A proline closing a six-residue loop is the landmark of this site, with three antibody side chains gathered around it and exposed strands on either side. The target is an RNA-binding protein, or possibly one domain of it, from Desulfobulbaceae bacterium A2, and the binder is an antibody Fv.

Target sequence: MCQIRVVLEEDGKQTTVMEQVTGLEVARDGVRLSTFFEAPLILPAVRISRIDFLAGTVVLTGEHADATTS

Starting Fv: VH: EVQLQESGPSLVKPSQTLSLTCSVTGVSITSKFLNWIRKFPGNKFEYMGYIFTKRLKYYNPSLKSRISFTRDTSKNQFYLKLNSVTTEDTATYYCAIGTLSIWGAGTTVTVSS VL: DVVMTQSPVSLPVSLGDQASISCRSSQSLLDGLGNNNLHWFLQKPGQSPKLLIYKASDRASGVPDRFSGSGSGTDFTFKISRVEAEDLGVYFCFQLYELPVTFGGGTKLEIK

Predicted starting complex, target first:
């Protein structure tokens, strides 16, 4: 019924990471996301920026420098 | 139907840079985790890392700074570069999306003089 | 890195036999959401790897119910209730609890 969506926000723009998320665990170095229908996803180097409960949206941001960006 | 296909050279000389392409059909790569994995002789798999966006990438520390990933959403392709290869980089290279749910068939790369 | 130990290395069977494969991890794969982050795939010669089981016991879409997985924490088992010819190939476990993803050494299911 309710659909929780997790997005990554970079420079004011949002990219959907995962839809129909059933759980989120904050780990020491990132975030783990689960759904009913797939293996859980581990995202290093992000943090929760904000949660909009009315929209059912969790917004993630990177933890700073993109040392691996080409 | 989602399909992934690896392409690139089958033979690379030591010290050169290995460049591979993964071409994706059936789904847009824009919001997908785009993974590279390799299999050495003897059925030993090694996860190389992923790219999600230009700024959100993961590289296996075992490969240090030798690898880089990029993508081109207009071509629906993503790319691997592995610098300074040695014979120990001889492997079959696979691309995969998401949480390793869909893989390509792999491309075999031999590093030899 | 999480070390994955898979046994046996080779599993000769007759068609119609049950098959059982073990996978053990160097640390618990059970997360705070209650999921075991241990997954299984099959690779047949010349083919793409095919995901069979995720979260230790959930079958991927289109996977027959003769394939099953069980276990928790560090000890996991994959079973085929009645082996068919199309099931032959090499089975691998892998963990996606922490990066880098790590894999078992594989179990070759073959006709004896």
């Amino acid at each position: 019924m309710c659909q929780i969506r997790v997005v990554l926000e970079e420079d004011g723009k949002q990219t959907t990471v995962m839809e129909q998320v059933t759980g989120l665990e904050v780990a020491r170095d990132g975030v783990r996301l689960s759904t009913f229908f797939e293996a859980p996803l581990i995202l290093p180097a992000v943090r929760i920026s904000r949660i909009d409960f009315l929209a059912g949206t969790v917004v993630l941001t990177g933890e700073h420098a993109d040392a691996t960006t080409s | 139907e989602v399909q992934l296909q690896e392409s690139g050279p089958s033979l690379v000389k030591p010290s050169q840079t290995l460049s591979l392409t993964c071409s994706v059909t059936g789904v847009s790569i824009t919001s997908k985790f785009l993974n590279w994995i390799r299999k050495f002789p003897g059925n030993k798999f090694e996860y190389m890392g992923y790219i999600f966006t230009k700024r959100l990438k993961y590289y296996n520390p075992s490969l240090k700074s030798r690898i880089s990933f990029t993508r081109d959403t207009s071509k629906n392709q993503f790319y691997l570069k592995l610098n300074s290869v040695t014979t120990e980089d001889t492997a079959t290279y696979y691309c995969a999306i998401g949480t390793l749910s869909i893989w390509g068939a792999g491309t075999t790369v031999t590093v030899s003089s | 890195d999480v070390v994955m130990t898979q046994s046996p290395v080779s599993l000769p069977v007759s068609l119609g036999d049950q098959a059982s494969i073990s996978c053990r991890s160097s640390q618990s794969l059970l997360d705070g959401l209650g999921n075991n982050n241990l997954h299984w795939f099959l690779q047949k010669p010349g083919q793409s790897p095919k995901l069979l089981i995720y979260k230790a016991s959930d079958r991927a879409s289109g996977v027959p119910d003769r394939f099953s997985g069980s276990g928790s924490g560090t000890d996991f088992t994959f079973k085929i209730s009645r082996v068919e010819a199309e099931d032959l190939g090499v089975y691998f476990c892998f963990q996606l609890y922490e990066l880098p993803v790590t894999f078992g050494g594989g179990t070759k299911l073959e006709i004896k």

Nothing here is measured: the structures are predictions, and every effect on binding is a computational judgment of the modelled interface. Numbering runs sequentially along each chain rather than following an antibody scheme. Binder residues carry the label VH or VL, and unlabelled residues belong to the target.

At the start, VL surrounds that proline, P40, and the rest of the T35–P40 loop, and reaches G23–E25 and R32. VH covers a hydrophobic patch formed by L8, V17, L41, L43 and V46, with E10 and D11 at its edge. Each mutant is compared with the parent sequence, the best design up to that point.

## Mutant 1: VL position 31

With VL D31→Y, computed binding goes down sharply. The CDR-L1 aspartate lies against R32, though also close to the like charge of E25. Tyrosine would remove that repulsion, but the mutant has no reliably placed complex. A small acid beside R32 may be worth the nearby clash of charges, or the ring may simply not fit.

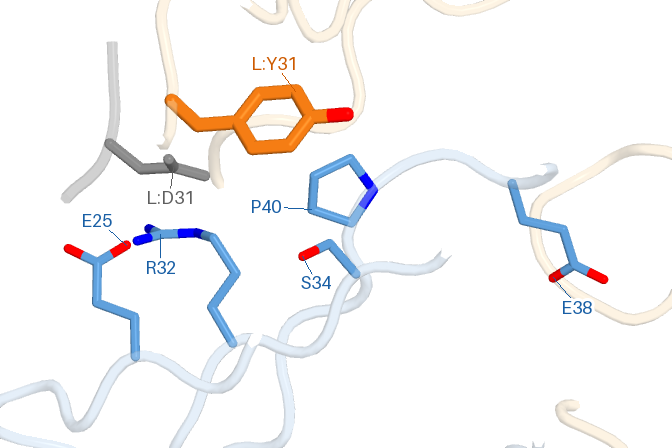
VL D31→Y near E25, R32, S34, E38 and P40, with the old side chain in gray, the new one in orange and target residues in blue. Only one of the repeated predictions is pictured each time, with dashes for its possible hydrogen bonds; the description keeps to bonds found in a majority of the models.

## Mutant 2: VH position 33

VH F33→Y is expected to reduce affinity. This CDR-H1 phenylalanine rests on V17, L41 and L43. Tyrosine keeps the two leucines but loses V17, and elsewhere VL Y54 loses its hydrogen bond to the F36 backbone. A hydroxyl is probably hard to accommodate among these hydrocarbon side chains.

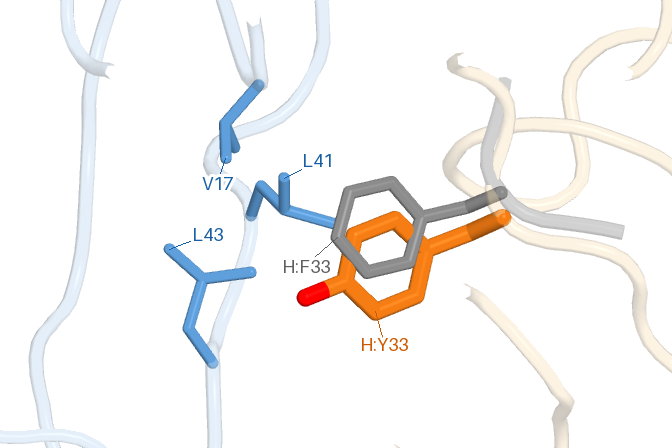
VH F33→Y with V17, L41 and L43.

## Mutant 3: VH position 31

The modelled interface improves with VH S31→E. In CDR-H1, serine only grazes T15, T16 and V17. Glutamate lies along both threonines and hydrogen-bonds to the T16 backbone, apparently because it has the reach to meet the exposed strand. This mutant becomes the parent sequence.

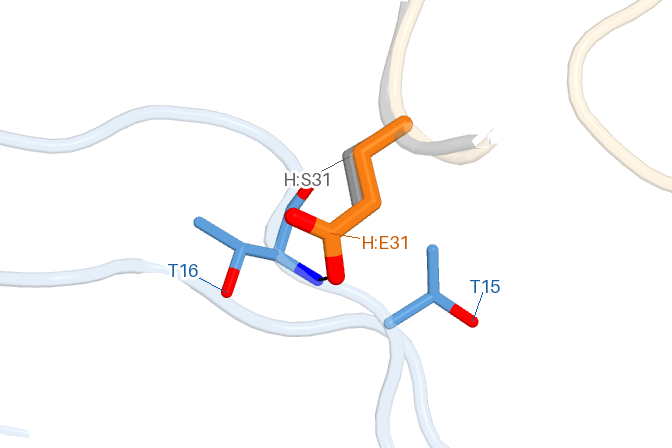
VH S31→E beside T15 and T16.

## Mutant 4: VL positions 33, 35 and 39

VL L33→Q/N35→I/H39→G is strongly disfavored by the calculation. VL Q33 keeps G23 and gains a hydrogen bond to S34, but gives up the leucine's contacts with L24 and E25. VL I35 touches P40 as asparagine does, while glycine loses the histidine's contact with A39. The bond from VL Y54 to F36 also disappears. A gap beside A39 is a plausible cost, though the three CDR-L1 replacements cannot be separated.

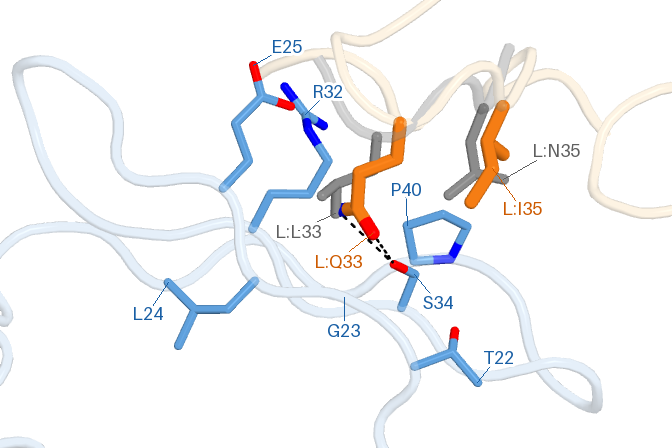
VL L33→Q/N35→I with T22–E25, R32, S34 and P40.

## Mutant 5: VH position 31

VH E31→L is computed to be unfavorable. Leucine cannot make glutamate's backbone hydrogen bond and only brushes T16. The effect spreads to CDR-H2, where VH F52 leaves L8 and VH T53 leaves E10. Taken with the original serine, this suggests that the position needs both length and a polar tip.

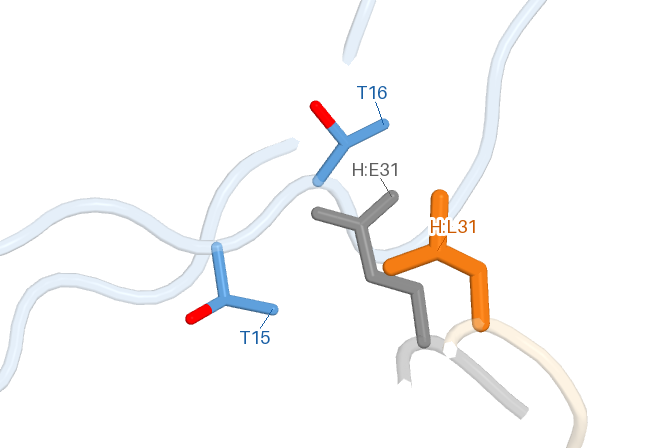
VH E31→L beside T15 and T16.

## Mutant 6: VH positions 31 and 33, VL position 32

Computed binding drops steeply for VH E31→N/VH F33→H/VL G32→S. Asparagine, shorter than glutamate, loses the T16 bond and hardly meets the strand. Histidine holds L41 and L43 but misses V17, as tyrosine does. VL S32 still hydrogen-bonds to E25, which glycine does through its backbone. Both VH losses echo earlier mutants, but each replacement's share is unknown.

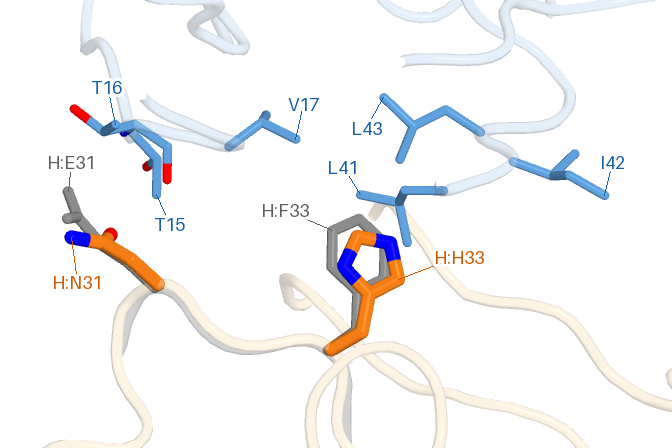
VH E31→N/F33→H with T15–V17 and L41–L43.

## Mutant 7: VL position 33

VL L33→F is expected to reduce affinity greatly. Phenylalanine covers G23, L24 and E25 just as leucine does, so its own contacts do not explain the result. The visible loss is between VL N35 and P40, which hints that the rigid ring displaces CDR-L1.

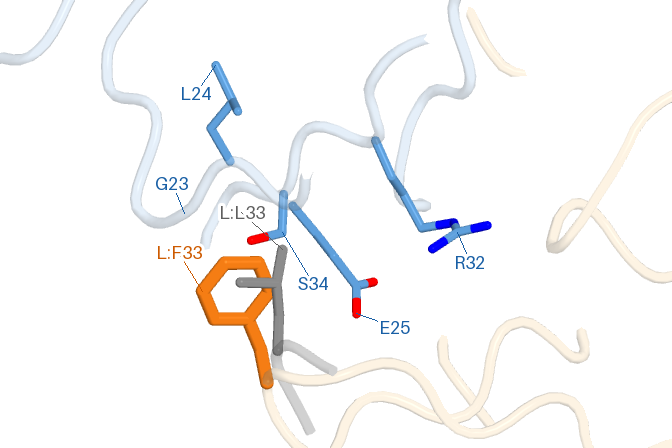
VL L33→F with G23–E25, R32 and S34.

## Mutant 8: VL position 55

VL K55→V leaves computed binding about where it is. In CDR-L2, valine retains lysine's contact with P40 but not its hydrogen bond to the T35 backbone, and VL N37 slips off P40. Neither lost contact seems essential. With no gain, the parent sequence keeps lysine.

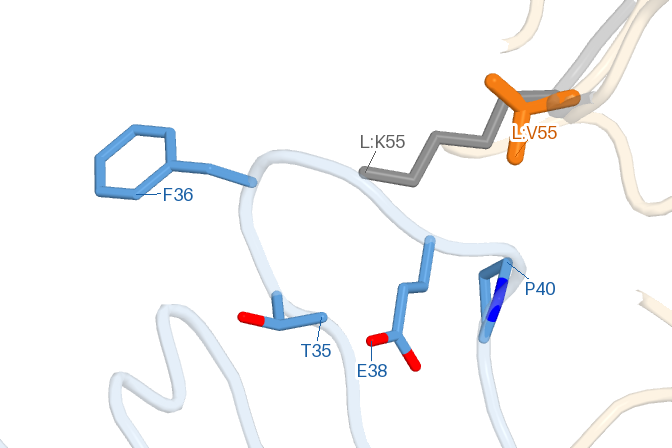
VL K55→V with T35, F36, E38 and P40.

## Mutant 9: VH positions 53, 56 and 99

The modelled interface deteriorates with VH T53→S/L56→F/T99→A. Serine preserves the hydrogen bond to E10 but loses threonine's packing against it. Phenylalanine meets the same L8 and V46 as leucine, and alanine in CDR-H3 still touches A39 and L41. Two side chains shrink and the larger one finds no new partner, so looser packing is a possible cause.

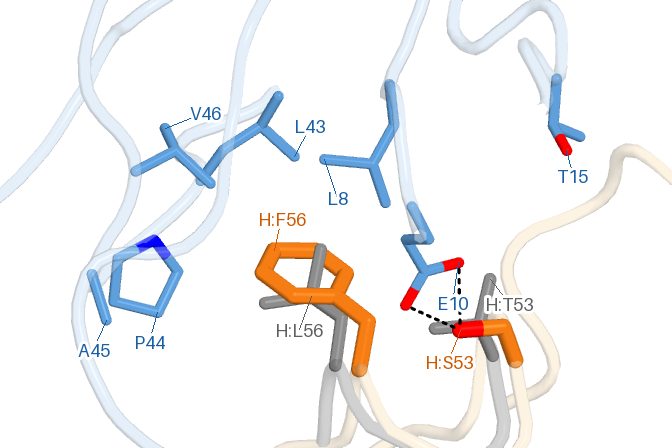
VH T53→S/L56→F with L8, E10, T15 and L43–V46.

## Mutant 10: VH positions 31 and 53, VL position 98

VH E31→S/VH T53→Y/VL E98→W is computed to be highly unfavorable. The model cannot place this Fv with confidence, so only the old contacts are informative. Serine undoes the gain at T16, and tyrosine puts a large ring where threonine fits against E10. VL E98, in CDR-L3, has no stable target contact to lose. The VH replacements are the likelier causes, but tryptophan cannot be ruled out.

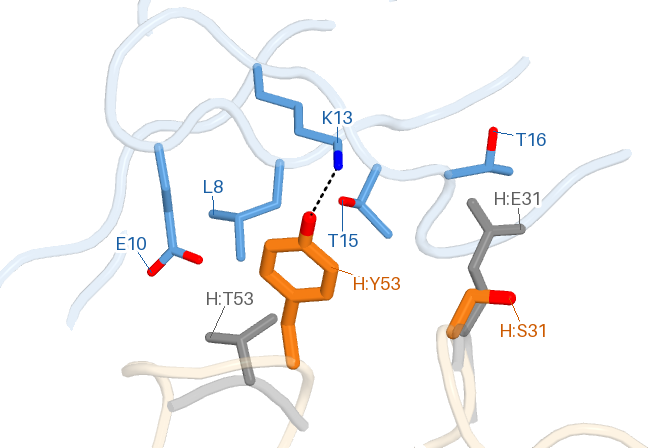
VH E31→S/T53→Y with L8, E10, K13, T15 and T16.

## Mutant 11: VH position 52, VL positions 32 and 98

The calculation heavily disfavors VH F52→V/VL G32→L/VL E98→V. Again no dependable complex emerges. Valine is probably too small to span L8, T15 and V17 as phenylalanine does, and leucine adds bulk where the glycine backbone approaches E25. Either could matter, and the replacement of noncontacting VL E98 is not tested separately.

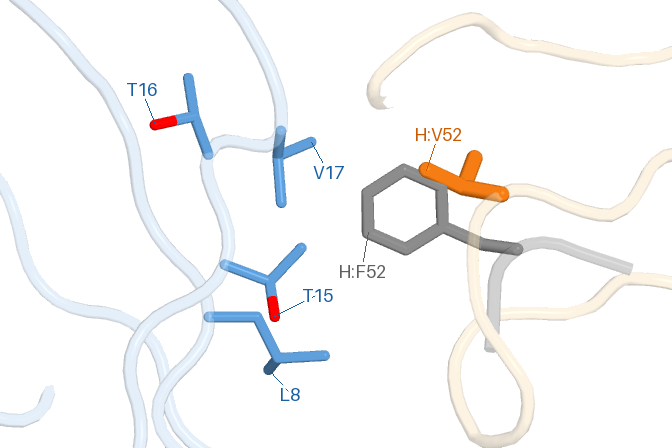
VH F52→V with L8 and T15–V17.

## Mutant 12: VL position 33

VL L33→N makes little difference to predicted affinity. Asparagine touches only G23, giving up leucine's contacts with L24 and E25. Those contacts appear to contribute little, and the position seems to tolerate a compact polar group better than an aromatic ring. The parent sequence is unchanged.

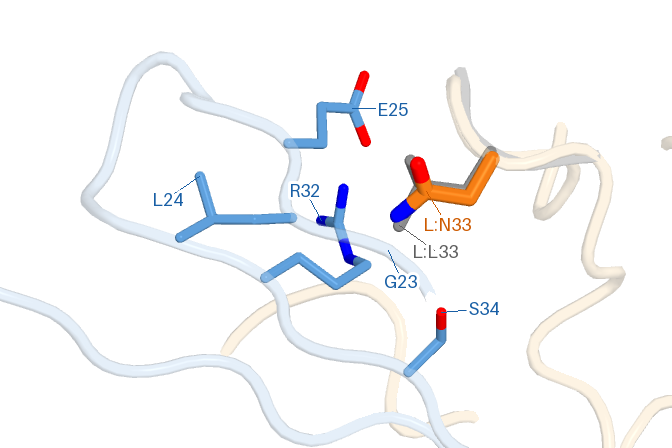
VL L33→N with G23–E25, R32 and S34.

## Mutant 13: VH position 50, VL positions 54 and 99

For VH Y50→D/VL Y54→W/VL L99→N, computed binding goes down. Aspartate loses the tyrosine's contact with P44, and asparagine only skims I42 and P44, where leucine packs. At framework position VL 54, tryptophan stays on F37 and E38 but loses A39 and the hydrogen bonding to the loop backbone. All three give something up, so the cost may be shared.

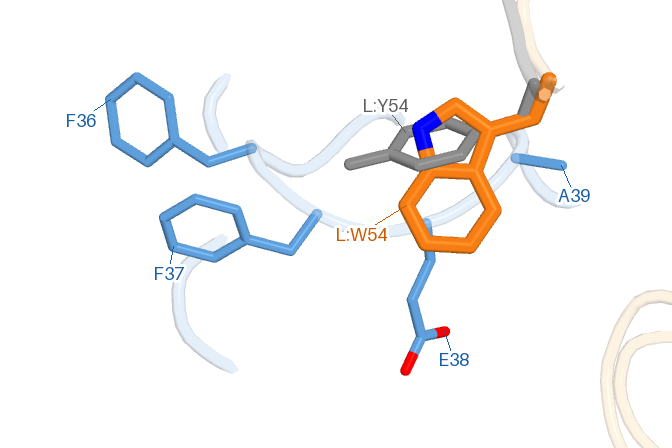
VL Y54→W with F36–A39.

## Mutant 14: VH positions 52, 54 and 55

A large loss of affinity is predicted for VH F52→Y/K54→R/R55→L. Tyrosine keeps L8, T15 and V17 and adds a hydrogen bond to the T16 backbone. The D11 salt bridge passes from VH R55 to the new VH R54, whose lysine predecessor makes no lasting contact, while VH L55 still touches E10. These contacts explain the drop poorly. One clue is that VH E31 no longer packs against T16, perhaps because tyrosine competes for that spot.

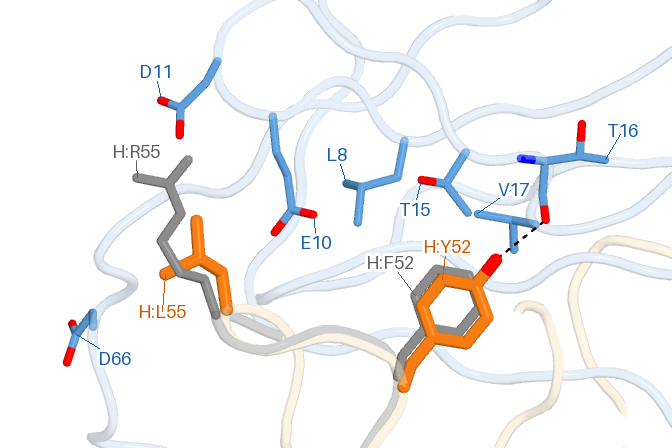
VH F52→Y/R55→L with L8, E10, D11, T15–V17 and D66.

## Mutant 15: VH positions 56 and 99, VL position 33

VH L56→Y/VH T99→V/VL L33→N is expected to enhance affinity. Tyrosine retains L8 and V46, reaches L43 and hydrogen-bonds to the P44 backbone, a bond unavailable to leucine or phenylalanine. Valine keeps A39 but loses L41 in this model, VL N33 again touches only G23, and VH T53 gains T15. Since VL L33→N is neutral alone, the benefit probably lies in the VH pair, though neither is isolated. All three replacements enter the parent sequence.

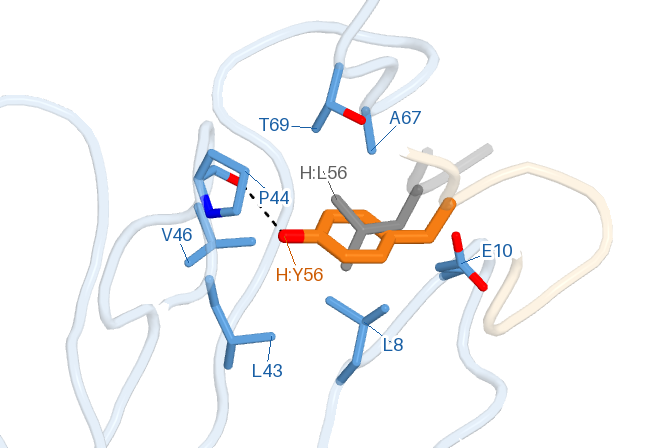
VH L56→Y with L8, E10, L43, P44, V46, A67 and T69.

## Mutant 16: VH position 50, VL positions 36 and 58

Computed binding goes up with VH Y50→W/VL N36→Q/VL D58→N. In the parent sequence, VH Y50 now only grazes I42 and P44. The broader tryptophan settles on P44, although VH Y56 loses L43. Neither VL position contacts the target consistently, before or after. Aromatic packing on proline is an attractive explanation, but indirect VL effects remain possible. All three replacements are kept.

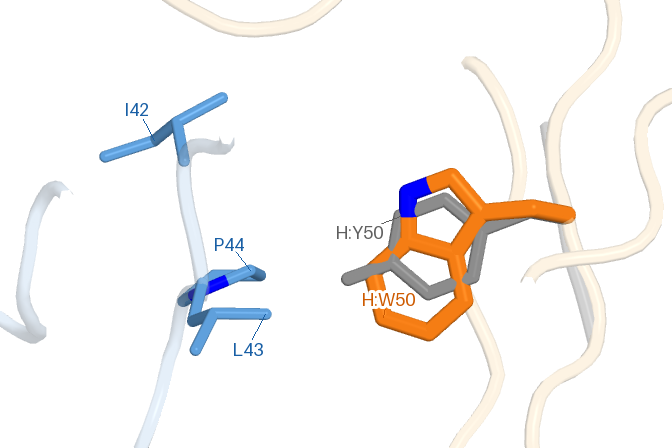
VH Y50→W with I42, L43 and P44.

## What the target asks of a binder

Mutant 16 is the best design overall, with a confidently modelled interface and predicted binding far above that of the starting Fv. It carries VH S31→E/Y50→W/L56→Y/T99→V and VL L33→N/N36→Q/D58→N.

Final Fv: VH: EVQLQESGPSLVKPSQTLSLTCSVTGVSITEKFLNWIRKFPGNKFEYMGWIFTKRYKYYNPSLKSRISFTRDTSKNQFYLKLNSVTTEDTATYYCAIGVLSIWGAGTTVTVSS VL: DVVMTQSPVSLPVSLGDQASISCRSSQSLLDGNGNQNLHWFLQKPGQSPKLLIYKASNRASGVPDRFSGSGSGTDFTFKISRVEAEDLGVYFCFQLYELPVTFGGGTKLEIK

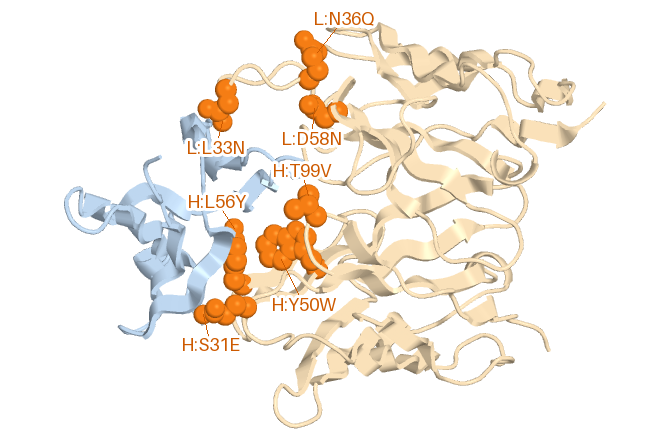
The final complex, with the target in pale blue, the binder in pale orange and side chains that differ from the start as orange spheres.

The predictions favor aromatic cover for the hydrophobic patch: VH F33 on V17, L41 and L43, VH F52 on L8, T15 and V17, and VH W50 and VH Y56 around P44. VH V99, back on L41 in the final model, and VL L99 on I42 and P44 complete the packing. At the rim they favor polar groups that reach a partner, above all VH E31 at the T16 backbone, along with VH T53 at E10 and VH R55 at D11.

On the VL side, the favored designs keep VL D31 and VL Y97 at R32, VL G32 at E25, VL H39 at A39 and VL Y54 against the loop backbone. Many of these preferences rest on combined replacements or unvaried positions and remain tentative. VL 33 accepts leucine or asparagine, and VL 55 lysine or valine.

The clearest things to avoid are tyrosine at VL 31, phenylalanine at VL 33, an added hydroxyl at VH 33, and a short or nonpolar side chain at VH 31.